Q: How does a small helical binder cover a long, largely hydrophobic surface with polar and charged residues at its edges?

A: That is the problem posed by this nuclear transport factor 2 family protein from Lolliginicoccus, whose site spans helices, strands and loops. Nothing here is measured: structures and outcomes alike are computed predictions.

Q: The target sequence, possibly a single domain, is: MDTSRSANRLPELRGTGVPAVAGDDAIAVVRAFLAALERGDVEAASRGLHPEVELRIVPFRPIEGIAPVLRQLRKAASLISSMDITIHSIAANGETVLTERTHRIALLGSIELEFWMCGTFELADGSIAVWRDRFDLAEMTASMIRGVGTALSRLQIEQSPRR

The starting three-helix minibinder is: MRRERREREDEREKRAIRRFIRRMKEAAERFEERADNPIHKEVARKLIRFLERLEKRFDFNPIDIILRIMAKLPHLVAEAIRELRRRRRRR

A model of the two together, with the target as the first chain:
Amino acid sequence: MDTSRSANRLPELRGTGVPAVAGDDAIAVVRAFLAALERGDVEAASRGLHPEVELRIVPFRPIEGIAPVLRQLRKAASLISSMDITIHSIAANGETVLTERTHRIALLGSIELEFWMCGTFELADGSIAVWRDRFDLAEMTASMIRGVGTALSRLQIEQSPRR
Amino acid sequence: MRRERREREDEREKRAIRRFIRRMKEAAERFEERADNPIHKEVARKLIRFLERLEKRFDFNPIDIILRIMAKLPHLVAEAIRELRRRRRRR
Repeated sequence: MDTSRSANRLPELRGTGVPAVAGDDAIAVVRAFLAALERGDVEAASRGLHPEVELRIVPFRPIEGIAPVLRQLRKAASLISSMDITIHSIAANGETVLTERTHRIALLGSIELEFWMCGTFELADGSIAVWRDRFDLAEMTASMIRGVGTALSRLQIEQSPRR
Repeated sequence: MRRERREREDEREKRAIRRFIRRMKEAAERFEERADNPIHKEVARKLIRFLERLEKRFDFNPIDIILRIMAKLPHLVAEAIRELRRRRRRR
């Protein structure tokens, strides 16, 4: 009758070692990484990345390794005047962190973009080893067109003020 | 065998990338069709032409594609301004 003690015991065998990062710690690593991206601080962002990190924008093939990933982050930083990241939801399952975010990005020419995305981060040894993002493609496309359109409308008004 | 598997994986990746760009182009086409604002229509058309050129390429670094599109947007502003100014002078 008393099977709950034996049959339902969670396996704590070789798992008595604490995972490299617990759920709350994993979330903190991802939050710090996203905050560094928001500031445009590529060096701080790099401290959250595993040397063998892979960055994937679904459905594309991953960029593998910290050097190529940092090269892409530096390219992005050179284009982006400012970024604001809103985390709508964030949750961990062990070393996996799931996020729903909106990135608001300012580019040269008064262009403002808004990208909603879901992303998965997988940690290894306390650092981000997998960074995988997925966008809503139709909304991303519309945001680009509207962002350029808004910039153009502002320039037309400034060039032809009338009373 | 391994070479053959890798070649099949590369072809699947290329098809996935083309589909992504095509779907973005289709989204821009639908946006253009439904837009009332002539500025939005012209921006959508320029983006569509750029995506058509991008679709012909296969040297993908995935985030580089997105960055290339983002880097093009200021040029689209400049092109559109020049075109609108030409139209205004004729009026």

Each round mutates the baseline, the best binder so far. What does E13K+A28V do in helix 1?

A: E13 rests on target F60 and R61 and hydrogen-bonds to the R61 backbone; A28 grazes target T141 and I145. Predicted affinity decreases sharply. V28 still only grazes, K13 has no steady contact, and binder D10 loses its salt bridge to R61. Repulsion between lysine and arginine is a plausible cause.

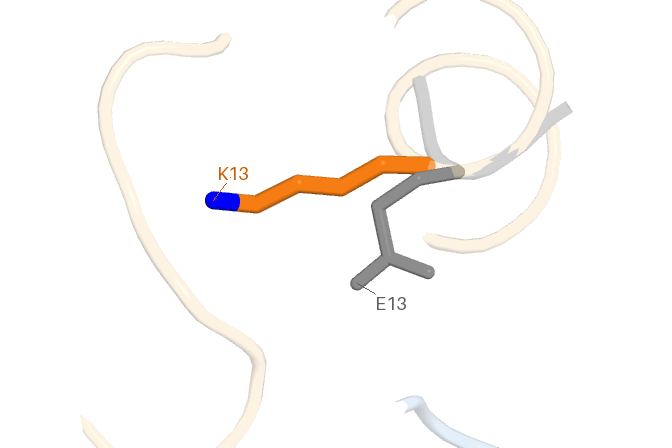
E13K, with the old binder laid onto the new pose and no target residue near enough to draw; close-ups show old side chains gray, new ones orange and target residues blue. Throughout, dashed lines are the polar contacts of just the one model drawn; the text counts only contacts that most of the models share.

Q: And I17L+R85I?

A: I17 touches target F60, while R85, in helix 3, brushes target Q159. The pair is predicted to be harmless. L17 keeps the contact, as suits a similar hydrophobe, and I85 gives up little. The baseline stays.

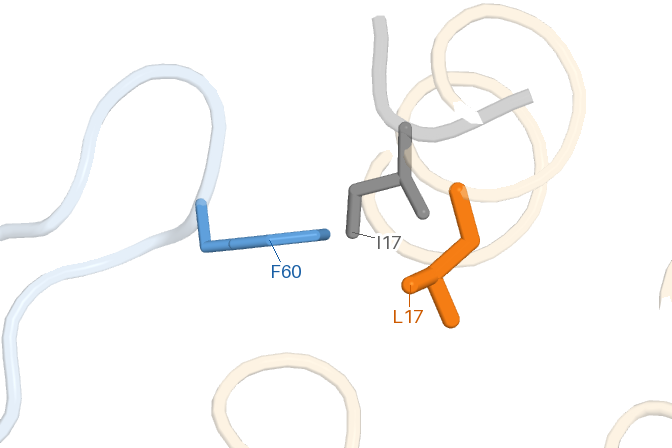
I17L beside target F60.

Q: What about D10E+I66V?

A: D10 pairs with target R61, and I66, in helix 3, meets target F135. Predicted affinity is about the same. Neither replacement holds a steady contact, so both interactions seem dispensable.

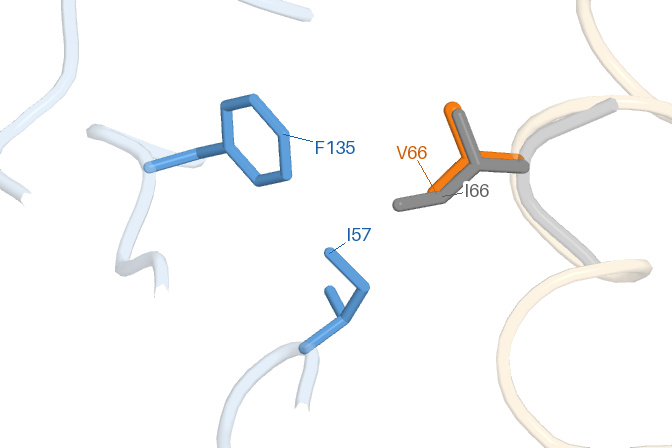
I66V with target I57 and F135.

Q: How does F20I+I39L fare?

A: F20 lies against target F60 and L137; I39, in helix 2, against target L152. The calculation strongly disfavors the pair. Both replacements keep those partners, though binder M24 loses L137. Isoleucine may fill the space less well than a ring, but the contacts explain little.

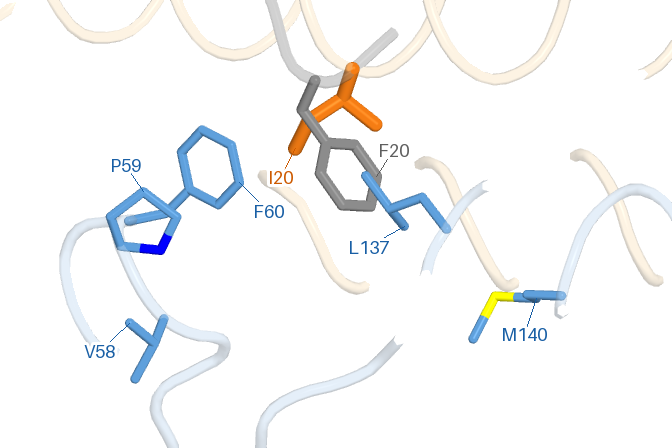
F20I among target V58, P59, F60, L137 and M140.

Q: What happens with M24E+R85K?

A: M24 nestles against target L137, M140 and T141, and R85 skims Q159. This is a much poorer predicted binder. K85 still skims, while E24 hydrogen-bonds to target A138 and T141 but leaves L137 and M140. Those bonds probably cannot repay putting a charge on a greasy patch.

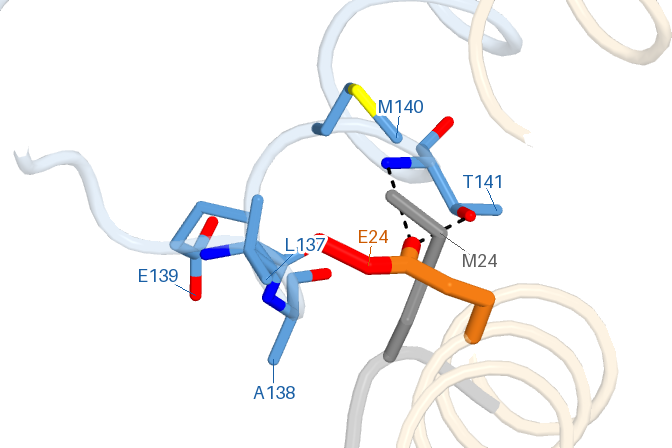
M24E beside target residues L137 to T141.

Q: And L73Y+V77I, in helix 3?

A: L73 contacts target L107, L113, M144 and V148; V77 contacts target I111, V148 and L152. A far weaker binder is expected. Both keep their partners and Y73 adds I111, but binder P74 loses it. Crowding or a buried hydroxyl could be responsible.

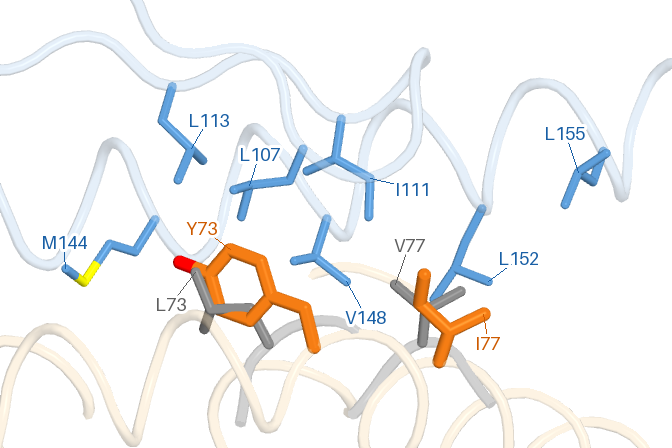
L73Y and V77I amid target L107, I111, L113, M144, V148, L152 and L155.

Q: What does I66T+M70P do?

A: I66 touches target F135, and M70 reaches target I80, I105 and L107. The calculation is roughly indifferent. T66 makes only glancing contacts, while P70 meets target L107, L113 and M144, perhaps offsetting proline's usual cost in a helix. The starting design remains the baseline.

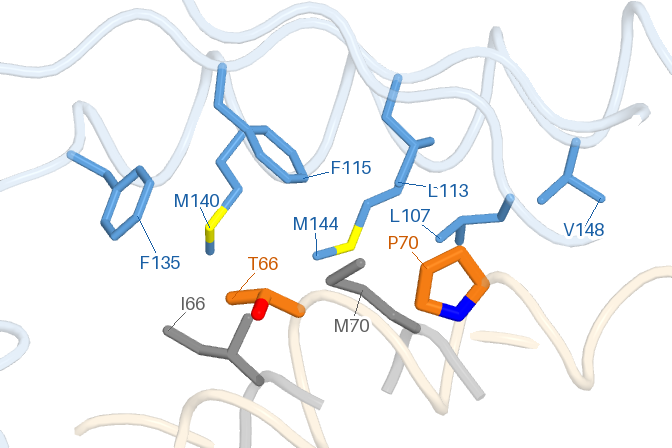
M70P and I66T with nearby target residues, including L107, L113, F135 and M144.

Q: How about A27L+I81R?

A: A27, in helix 1, sits by target A138 and T141; I81, in helix 3, by target L155. Predicted affinity increases, making this the new baseline. L27 additionally reaches target L137, and R81 keeps L155. Longer side chains may cover more surface, though neither mutation can be credited alone.

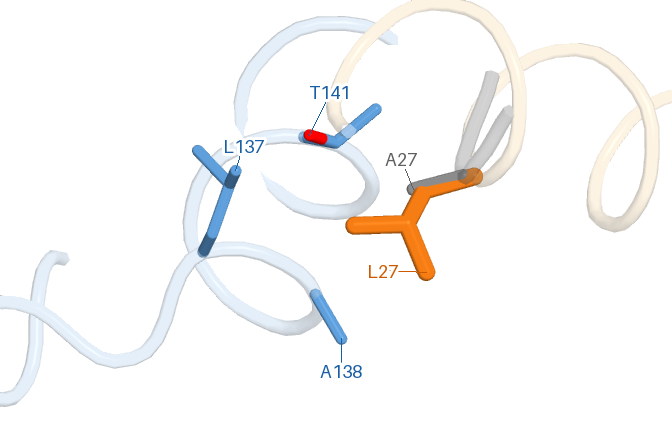
A27L with target L137, A138 and T141.

Q: What comes of M24Q+F31Y?

A: M24 now contacts target L137, T141 and M144; F31, also in helix 1, covers target A142, I145 and R146. The pair is predicted to be harmful. Q24 hydrogen-bonds to T141 but loses M144, and Y31 loses R146. As with glutamate, polarity at 24 seems unsuitable, although tyrosine may contribute.

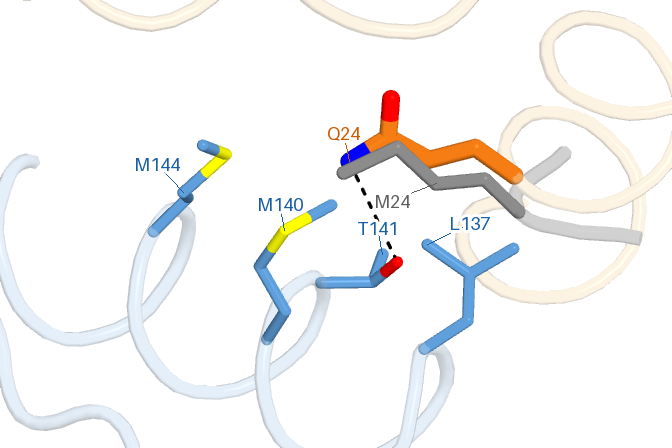
M24Q among target L137, M140, T141 and M144.

Q: And M70Q+P74V?

A: M70 touches target I105 and L107, and P74 target L107, L108 and I111. Predicted binding barely moves. Q70 trades I105 for M144, and V74 loses only I111. Position 70 apparently accepts varied uncharged residues.

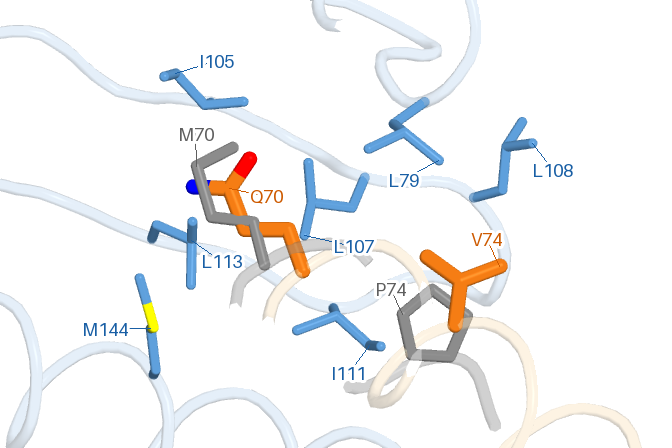
M70Q and P74V with surrounding target residues, including L107, L108, I111 and M144.

Q: What does L27K+R81H do?

A: L27 spans target L137, A138 and T141, while R81 leans on target L155. The change is predicted to be harmless, and the baseline stays. K27 keeps the same partners, probably through its hydrocarbon stem. H81 moves to target L152 and hydrogen-bonds to Q159.

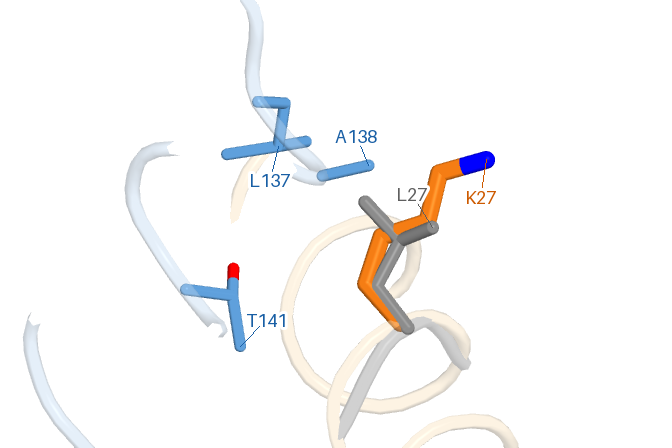
L27K against target L137, A138 and T141.

Q: How does D64Y+M70R fare?

A: D64, early in helix 3, hydrogen-bonds to target Q72 and forms a salt bridge with K75; M70 meets target I105 and L107. The pair is heavily disfavored by the calculation. No reliable pose emerges, so the new contacts are unknown. Losing the salt bridge or burying arginine could each matter.

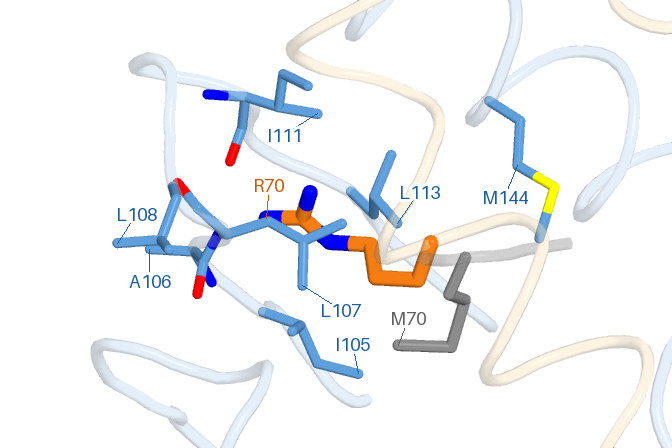
M70R laid onto the earlier design's pose, near target residues including I105, L107, L113 and M144.

Q: What about I17Y+M70E?

A: I17 rests on target F60, and M70 on target I105 and L107. The result is a poorer predicted binder. Y17 retains F60, while E70 touches target L107 and I111 and hydrogen-bonds to the G109 backbone. The pose shifts, and binder L27 and F31 lose contacts. Charge at 70 is again suspect, but so is the bulkier tyrosine.

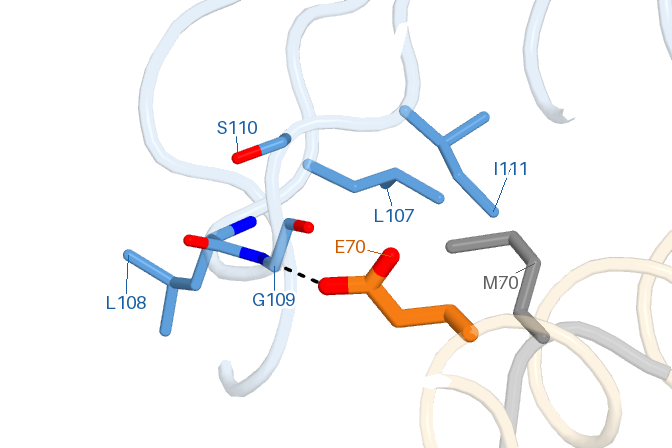
M70E beside target L107 to I111, with the old binder laid onto the new pose.

Q: And E9F+P62G?

A: E9, in helix 1, hardly reaches target R61; P62, starting helix 3, presses on target F60. This is expected to be a stronger binder and becomes the baseline. F9 lies against R61, and G62 only grazes F60, which binder A16 now contacts. An aromatic ring against arginine may help, as may glycine's flexibility.

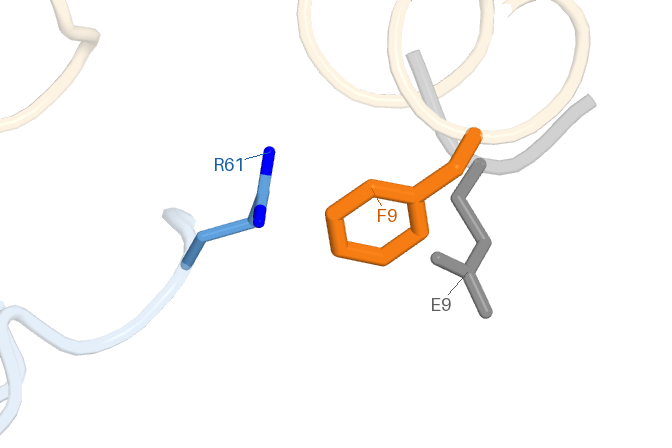
E9F beside target R61.

Q: What happens with N61S+I69V?

A: Binder N61, in a loop, now has no steady contact, and I69 touches target M144. Predicted affinity is essentially unchanged. S61 also stays free, and V69 retains M144, so the smaller hydrophobe seems sufficient.

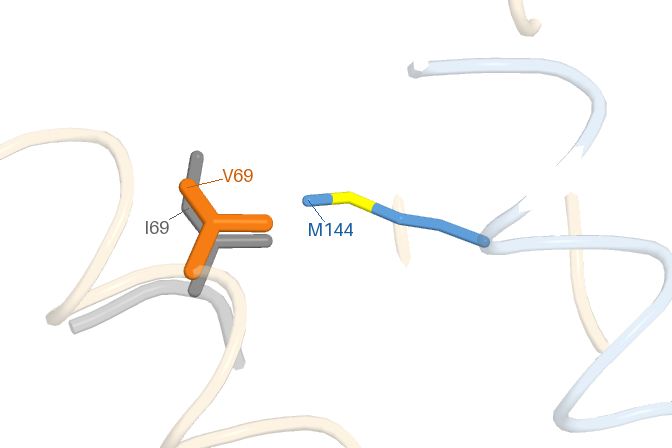
I69V against target M144.

Q: How about N61S+R88A?

A: N61 has no regular partner, whereas R88, late in helix 3, hydrogen-bonds to target S160 and the Q159 backbone. The calculation shows no real preference. Neither replacement holds a contact; such peripheral bonds probably gain little over bonds to water.

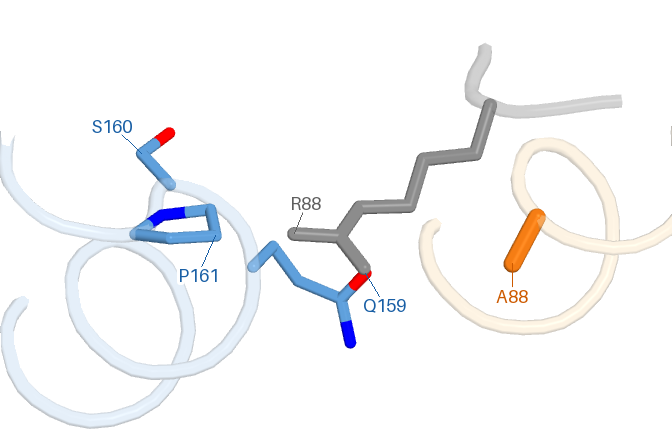
R88A near target Q159, S160 and P161.

Q: And L27K+I69V?

A: L27 contacts target L137, A138 and T141, and I69 target M144. The pair is predicted to be harmless. Both keep their partners, again suggesting that lysine's stem can substitute for leucine. The baseline stays.

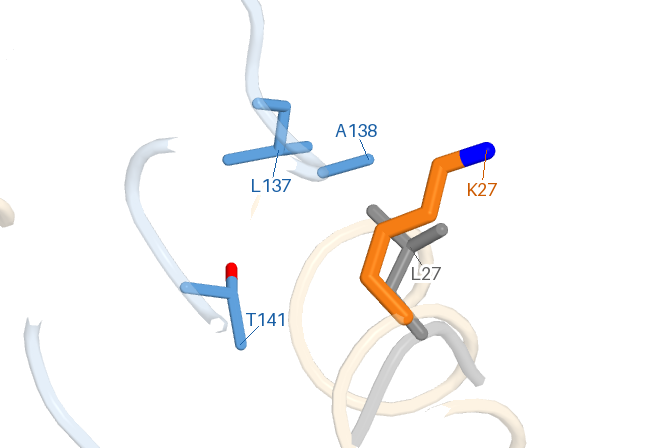
L27K alongside target L137, A138 and T141.

Q: Which design is best overall?

A: The one carrying E9F+A27L+P62G+I81R, a better predicted binder than the start, with a confidently modelled interface: MRRERRERFDEREKRAIRRFIRRMKELAERFEERADNPIHKEVARKLIRFLERLEKRFDFNGIDIILRIMAKLPHLVAEARRELRRRRRRR

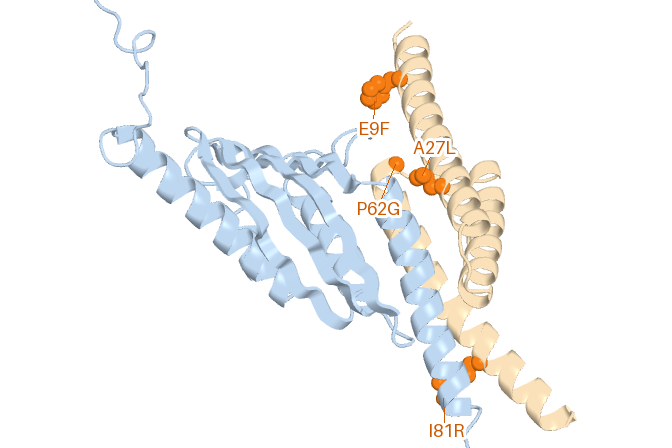
The final complex, with the target pale blue, the binder pale orange and side chains differing from the start as orange spheres.

Q: What does this target want from a binder?

A: The predictions favor a broad hydrophobic face, though paired mutations leave individual roles uncertain. Binder F20, M24 and F31 cover target F60 and the helix running from L137, while L73 and V77 fit between that helix and target L107, I111 and L113. Binder I63, L67 and helix 2's V43 and L47 add nonpolar contacts but are untested.

At the edges, the calculation favors keeping E13 near target R61 and D64 near target K75. It also favors phenylalanine at 9 with glycine at 62, and a longer side chain at 27 with arginine at 81. Binder positions 66, 69 and 88 accept smaller residues.

The changes to avoid, judging by the disfavored pairs, are positive charge at 13, loss of the ring at 20, polarity at 24, charge at 70 and extra bulk at 73 and 77.